Redesigning a nanobody against 7,8-dihydroneopterin aldolase

Our target is 7,8-dihydroneopterin aldolase from a Bacteroidota bacterium: MVTIELEEIEFYAHHGCFDEERTIGTRFTVSLTIKARVDRAVDSDKLQDTIDYQQIVEITASEMKRPSNLLEHVAGRIASALMNSFPAIEKIKVKVSKMNPPLCCHTNKVSVCIQQSREKP

Our starting nanobody, numbered sequentially along the chain, is: QVQLQESGGGLVQAGGSLRLSCTASGRTLSTYNVGWFRQAPGKDREFVAAISRAGGITDNAGSVKGRFTISRDNAKNTVYLQMNSLKPEDTAVYYCAATRMYGATGEEGYSYWGQGTQVTVSS

Predicted complex (target, then binder):
């Protein structure tokens, strides 16, 4: 079992409930922690024996392009899309961070982190 | 750290076509998302189109949707903007820009900029 980490992938996106968030958008990051059955790649040094990291990012970017009201919802869509696209993934952790959220407090970001594991048949 | 150069601009009749190219020196474009922006005289610079570094995700401004196609050939280190059905309103200086951020449609989301190429569409 191999752990793949993609940290703080940068996005501009329009997630949120407020009109300004939906119209103007803001900066987000997504961090992914993926546990996958790709142990063959450790010895073979072949791209087909692992998960293509470029595909992971492109799927994530496609989901981030579609706005959601809630960070939990977009994080869930990312997790589901990756789990459905790569059967070798056993567990995924998705962290979505919104920068400079429209809150009354002094904070730089709000983050939602979810985990999803493959269901046993 | 990437230096961008646009080419392919010029004078074209309304209804015509033109293909712009954006190339990089010093570093490869294959690790960047690339956008095209344009600026007409007396107006703010506006987003035209963007393409992800792998080419799988594109976005177009509504005013050019269906007429302009962004594409890339990473083996040639080049991004293209194919402009069809050109209108006088498309007259502007066209800039390519590069960023690591996905989904950016504002100029503030782009880190590296070319010098621009003039496109003039006559009626």
């Amino acid at each position: 079992m191999v752990t793949i980490e993609l940290e703080e992938i940068e996005f501009y996106a329009h997630h949120g409930c407020f009109d300004e968030e939906r119209t103007i958008g803001t900066r987000f990051t997504v961090s992914l922690t993926i546990k996958a059955r790709v142990d063959r790649a450790v010895d073979s040094d072949k791209l087909q024996d692992t998960i293509d990291y470029q595909q992971i990012v492109e799927i994530t970017a496609s989901e981030m392009k579609r706005p959601s009201n809630l960070l939990e919802h977009v994080a869930g869509r990312i997790a589901s899309a990756l789990m459905n696209s790569f059967p070798a993934i056993e567990k995924i952790k998705v962290k979505v961070s919104k920068m400079n959220p429209p809150l009354c407090c002094h904070t730089n970001k709000v983050s939602v982190c979810i985990q999803q594991s493959r269901e046993k048949p | 750290q990437v230096q961008l150069q646009e080419s392919g601009g010029g004078l074209v009749q309304a209804g015509g076509s033109l293909r712009l190219s954006c190339t990089a020196s010093g570093r490869t474009l294959s690790t960047y998302n690339v956008g095209w922006f344009r600026q007409a005289p007396g107006k703010d610079r506006e987003f035209v189109a963007a393409i992800s570094r792998a080419g799988g995700i594109t976005d177009n401004a509504g005013s050019v949707k269906g007429r302009f196609t962004i594409s890339r050939d990473n083996a040639k280190n080049t991004v293209y903007l194919q402009m069809n059905s050109l209108k006088p309103e498309d007259t502007a200086v066209y800039y390519c820009a590069a960023t690591r951020m996905y989904g950016a449609t504002g100029e503030e989301g782009y880190s590296y900029w070319g010098q621009g190429t003039q496109v003039t569409v006559s009626s």

The structures and effects we discuss come from a prediction model rather than from measurement, so real binding may differ.

We begin with the binder swaps D59Q, M101Y and Y102R, which the model says likely diminish binding a great deal. In the starting design, our baseline, M101 of CDR3 rests against the target's E10, F11, Y12 and R27. Its neighbour Y102 nestles against the target's I9, F11, V57 and A61 and makes backbone hydrogen bonds with E10 and Y12. D59, in CDR2, only grazes target K65. The variant has no reliable pose, perhaps because arginine brings a charge into that hydrophobic patch.

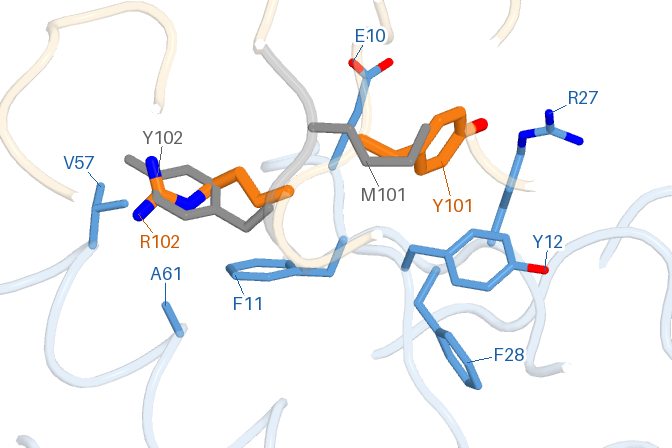
Y102R and M101Y near target E10, F11, Y12 and V57, with old side chains gray, new ones orange and target residues blue. Throughout, dashed lines are the polar contacts of just the one model drawn; a bond that most other predictions lack is treated as absent in the text.

Next we examine M101E, G103L and E108W, and the predicted result is a large loss. The binder's G103 and E108 only brush target Y12, and both become bulkier, while position 101 turns acidic beside target E10. Crowding or repulsion could be responsible, but the model cannot place the binder well enough to tell.

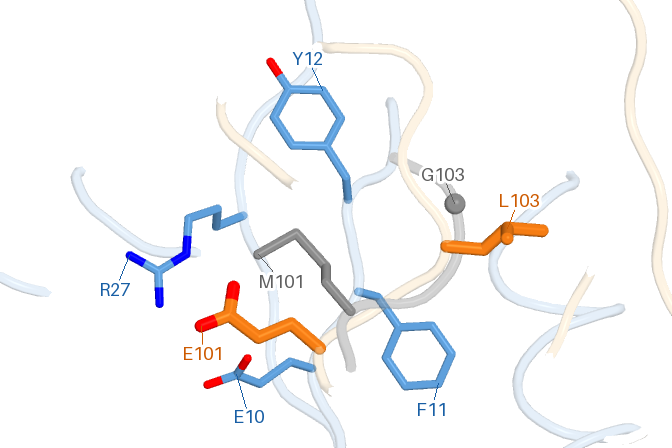
M101E and G103L, overlaid on the baseline pose, with target E10, F11, Y12 and R27.

With R53L, R100K and Y102W, interaction is expected to be disfavoured. The binder's L53 loses arginine's faint contact with target Q54, and K100 stays marginal to target E10. W102 keeps the backbone bonds and the target's F11 but gives up I9, V57 and A61. Binder S52, A54 and G56 also let go of target E58, and new contacts with the target's K65 and Y12 apparently do not compensate.

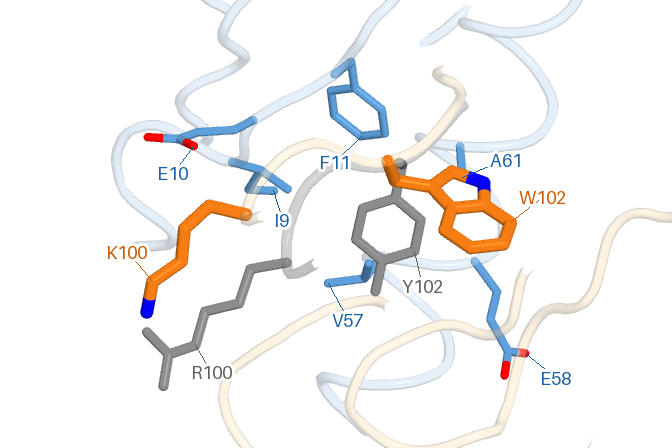
Y102W and R100K with target I9, E10, F11, V57 and A61.

When you put R100Q, G103N and T105D into the binder, predicted affinity rises. Q100 remains peripheral, but N103 hydrogen-bonds to the backbone of target A61, and D105, where threonine had no lasting contact, hydrogen-bonds to target H14. Binder D59 gains a salt bridge with target K65, although S52, A54 and G56 release target E58. The new polar contacts plausibly outweigh that cost, and all three swaps enter the baseline.

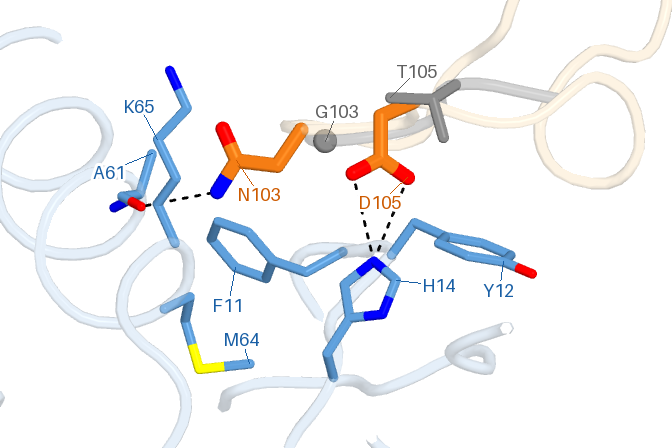
G103N and T105D with target Y12, H14, A61 and K65.

The computed outcome for N103G, a reversion within this new baseline, is a loss. Glycine has no amide side chain to offer the backbone of target A61, and merely skims target Y12. The salt bridge from binder D59 to target K65 goes too, even as CDR2 recovers contacts with the target's E58 and A61. This lone swap shows that asparagine itself contributes, possibly by setting how the binder sits on the helix. We keep N103.

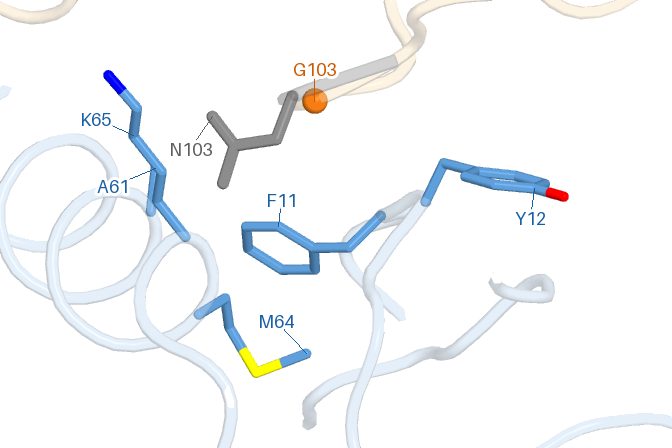
N103G with target Y12, A61 and K65.

From what the model says, M101L, Y102L and N103D together likely weaken binding severely. No dependable pose emerges. Binder position 101 trades a flexible chain for a branched one, 102 loses its ring, and 103 loses the amide that can donate a hydrogen bond to the backbone of target A61. That missing donor is a plausible culprit, though this round cannot separate the swaps.

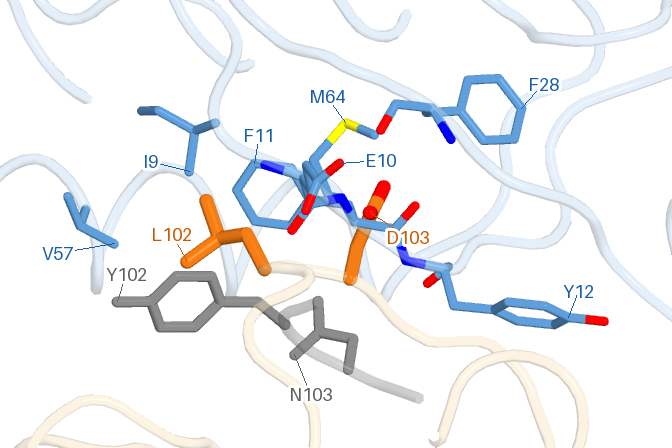
Y102L and N103D, overlaid on the baseline pose, with target I9, F11, V57 and M64.

For A54K, I57K and M101K, the predicted result is a steep drop from the baseline. Binder A54 lies against target Q54, binder I57 against target E58, and M101 across the target's strand. Lysines might seem to suit the acidic E58 and E10 of the target, yet the model finds no convincing complex. Charge may be a poor substitute for close nonpolar contact.

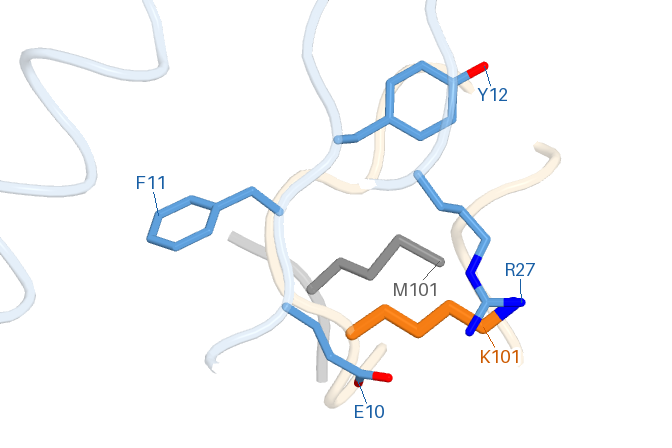
M101K, overlaid on the baseline pose, with target E10, F11, Y12 and R27.

Under Y102L alone, interaction is predicted to be favoured. Leucine keeps the backbone bonds to the target's E10 and Y12 and still leans on F11, while giving up I9 and V57. Binder A54 leaves target Q54, but binder A104 settles onto target Y12 and D105 onto target H14. The smaller side chain may let the rest of CDR3 seat better. L102 joins the baseline, and the earlier loss with this swap now points toward M101L or N103D.

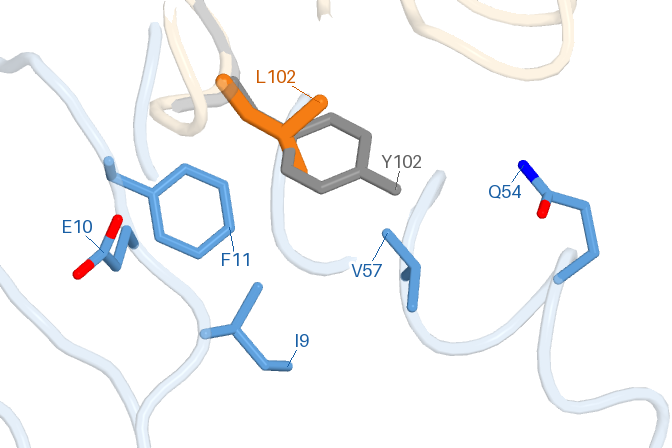
Y102L with target I9, E10, F11 and V57.

When you introduce G56R, D59V and N103M, modelled affinity falls sharply. In CDR2, where glycine hardly reached target E58, R56 forms a salt bridge with it and a hydrogen bond to target Q54. M103 spreads over the target's F11, A61, M64 and K65. But the hydrogen bond to A61 is gone, and binder V59 cannot maintain the salt bridge to K65. Added contact apparently does not replace those polar anchors.

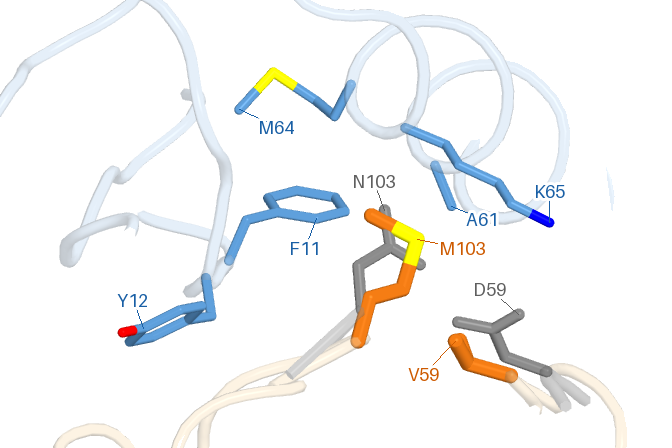
N103M and D59V with target F11, A61, M64 and K65.

The predicted outcome for G56R, Q100K and G106M is a gain. The binder's R56 again bridges to target E58 and lies along Q54, this time with binder D59 and N103 intact. M106 reaches the target's Y12 and I24, a hydrophobic surface that glycine left almost unused, while K100 stays at the fringe by target E10. We cannot divide the credit, but all three carry forward, and the previous loss looks more attributable to D59V or N103M.

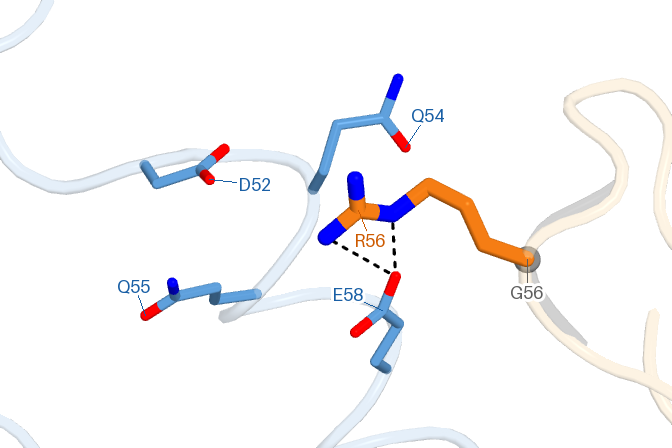
G56R with target D52, Q54, Q55 and E58.

The model suggests that R56L, L102F and G109S greatly diminish binding. Leucine at binder position 56 cannot form the salt bridge with target E58, phenylalanine returns a ring to the site beside target F11, and serine replaces a glycine at the edge of target Y12. The lost charge pair is a reasonable suspect, but there is no trustworthy pose to check.

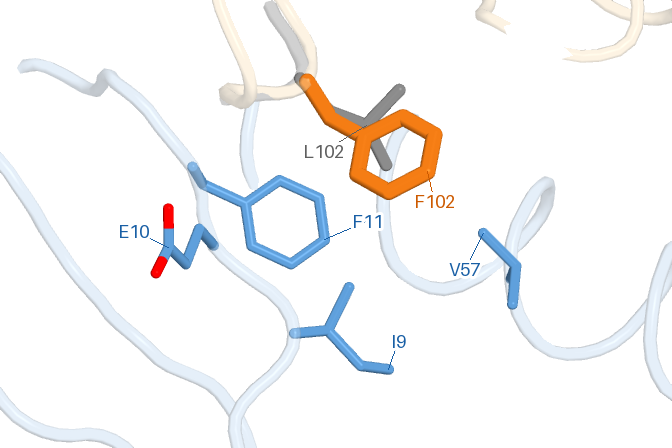
L102F with target I9, E10, F11 and V57.

Turning to I57F, A104K and M106F, we get a large computed loss. In the baseline, binder I57 touches target E58, while A104 and M106 both lie on target Y12. Every replacement is bulkier, and one is charged. These sites may have little spare room, although the model cannot dock the variant with any confidence.

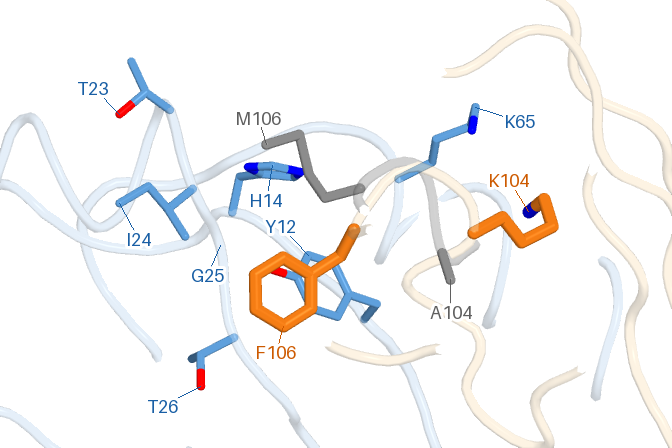
M106F and A104K, overlaid on the baseline pose, with target Y12, H14 and I24.

With L102E, D105A and G109N, interaction is expected to be strongly disfavoured. Glutamate puts a charge where binder L102 meets the ring of target F11, alanine removes the group that hydrogen-bonds to target H14, and asparagine adds bulk near target Y12. Any of these might explain why no clear pose remains.

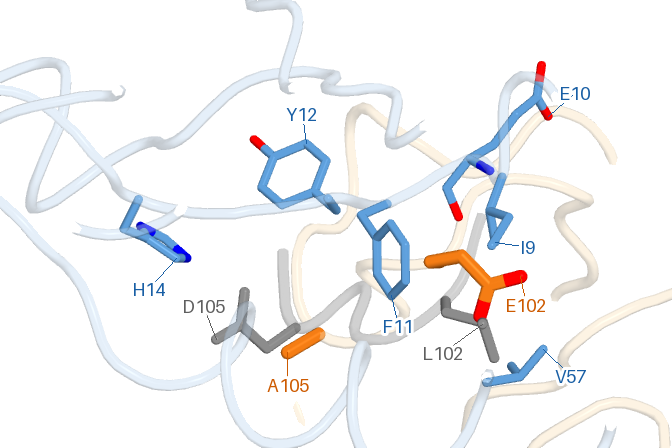
L102E and D105A, overlaid on the baseline pose, with target F11, Y12 and H14.

Put in R56I, L102I and A104G, and predicted affinity falls a long way, again without a settled pose. The binder loses its charged partner for target E58 and the methyl group resting on target Y12. Isoleucine at 102 is as hydrophobic as leucine, but it branches next to the backbone, which might disturb the pairing with the target's strand.

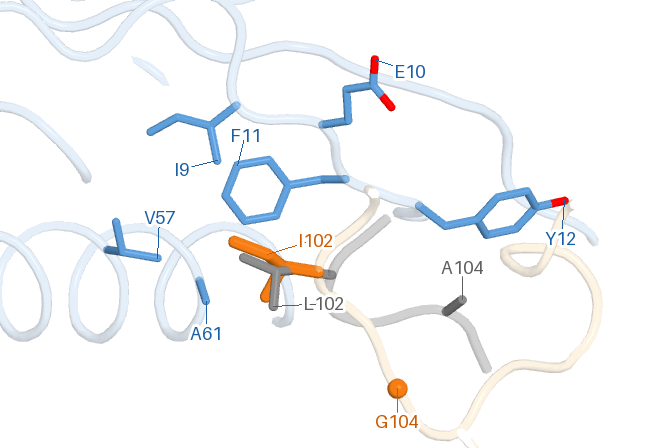
L102I and A104G with target E10, F11, Y12 and V57.

The modelled outcome for I57N, K100H and A104I is a heavy loss. Binder position 57 becomes polar where it lay against target E58, and 104 grows where alanine fitted against target Y12. K100 has little contact to lose, so the other swaps seem likelier causes, though the pose is too uncertain to say.

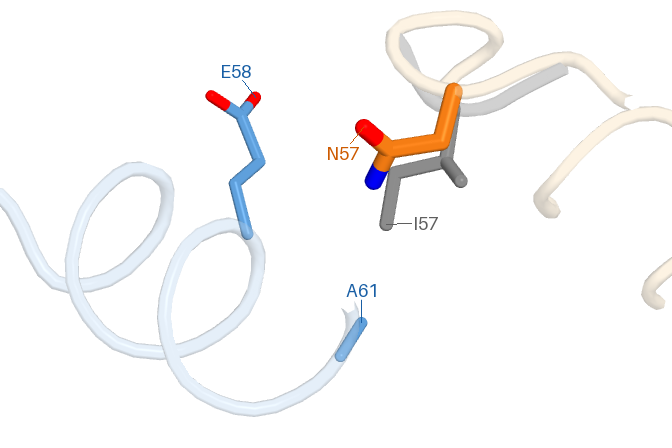
I57N, overlaid on the baseline pose, with target E58 and A61.

By the model's account, I57E on its own likely diminishes binding greatly. The binder's isoleucine rested against target E58, and glutamate now places a like charge close to it. Neighbouring binder R56 also stops lying against E58. Repulsion is the natural inference, and because this swap comes alone, we can assign the loss to this position.

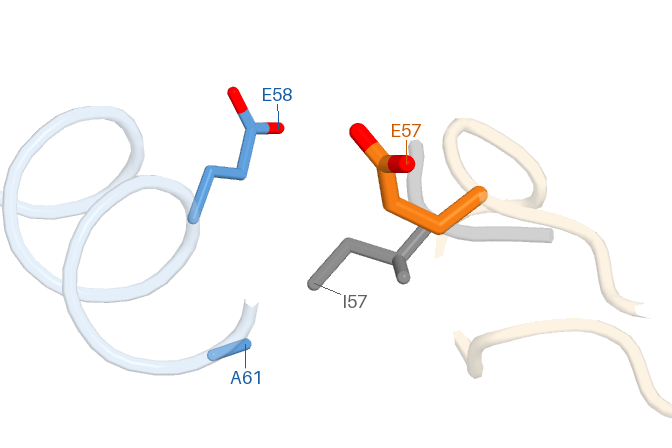
I57E with target E58 and A61.

We examine L102P, D105N and G109H, and the prediction is far below the baseline, with no credible pose. Proline lacks the backbone NH that binder position 102 can use to pair with the target's strand at E10 and Y12. Asparagine removes the charge beside target H14, and histidine adds a ring near target Y12. Broken strand pairing is a plausible explanation, but it is not isolated.

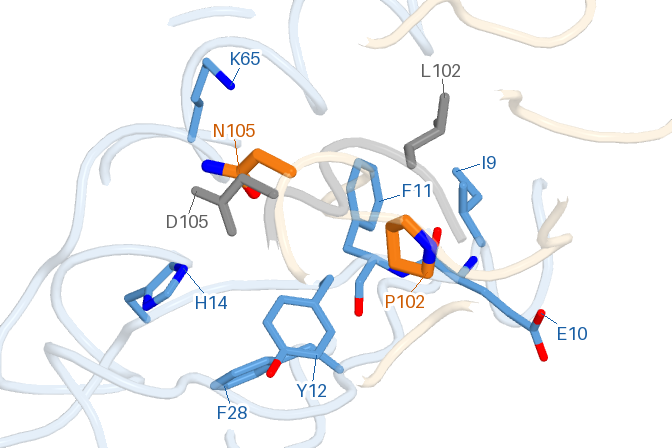
L102P and D105N, overlaid on the baseline pose, with target E10, F11, Y12 and H14.

Under L102I, A104G and G109I, interaction is predicted to be heavily disfavoured. We have seen the first two swaps together before, and this time the binder keeps R56, yet it still cannot be placed reliably. That suggests the CDR3 contacts with target F11 and Y12 are sensitive to shape, although the larger side chain at 109 could also be responsible.

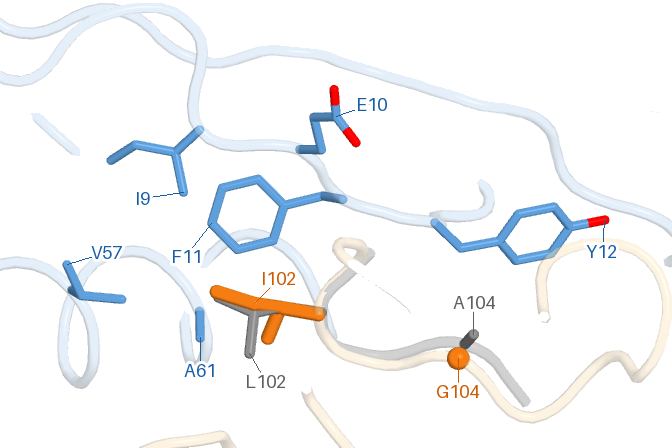
L102I and A104G with target I9, E10, F11 and Y12.

The best design is therefore the baseline reached with G56R, Q100K and G106M. It differs from the start by G56R, R100K, Y102L, G103N, T105D and G106M, and it is predicted to bind far better, with a confidently modelled interface.

Its sequence is: QVQLQESGGGLVQAGGSLRLSCTASGRTLSTYNVGWFRQAPGKDREFVAAISRAGRITDNAGSVKGRFTISRDNAKNTVYLQMNSLKPEDTAVYYCAATKMLNADMEEGYSYWGQGTQVTVSS

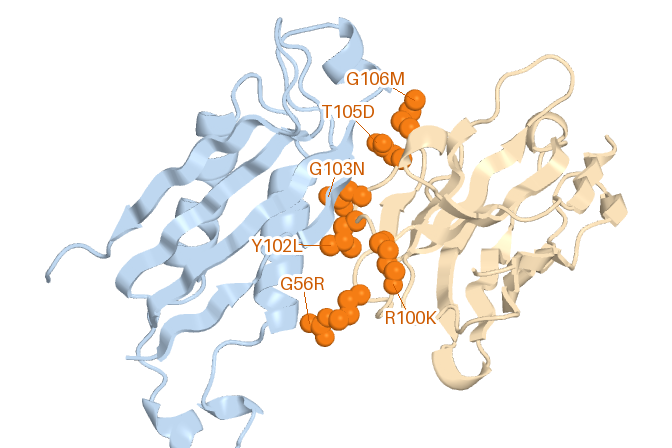
The whole final complex, with the target pale blue, the binder pale orange and the side chains that differ from the start as orange spheres.

So what does this target want? Along its E10 to Y12 strand, the predictions favour a CDR3 that pairs backbone to backbone through position 102, with leucine there against target F11. Around it they favour flexible methionine at binder position 101, small alanine at 104 on target Y12, aspartate at 105 for target H14, and methionine at 106 reaching target Y12 and I24. Along the target's helix, they favour asparagine at binder position 103 to hydrogen-bond to the backbone of A61, arginine at 56 and isoleucine at 57 against E58, and aspartate at 59 opposite K65. Binder position 100 contributes little contact.

The clearest things to avoid are glutamate at binder position 57 and glycine at 103, which, like leucine in place of tyrosine at 102, were tested alone. More tentatively, because the swaps came in groups, the predictions discourage replacing M101, putting charge or proline at 102, resizing A104, enlarging G109, and trading the polar anchors for hydrophobic side chains.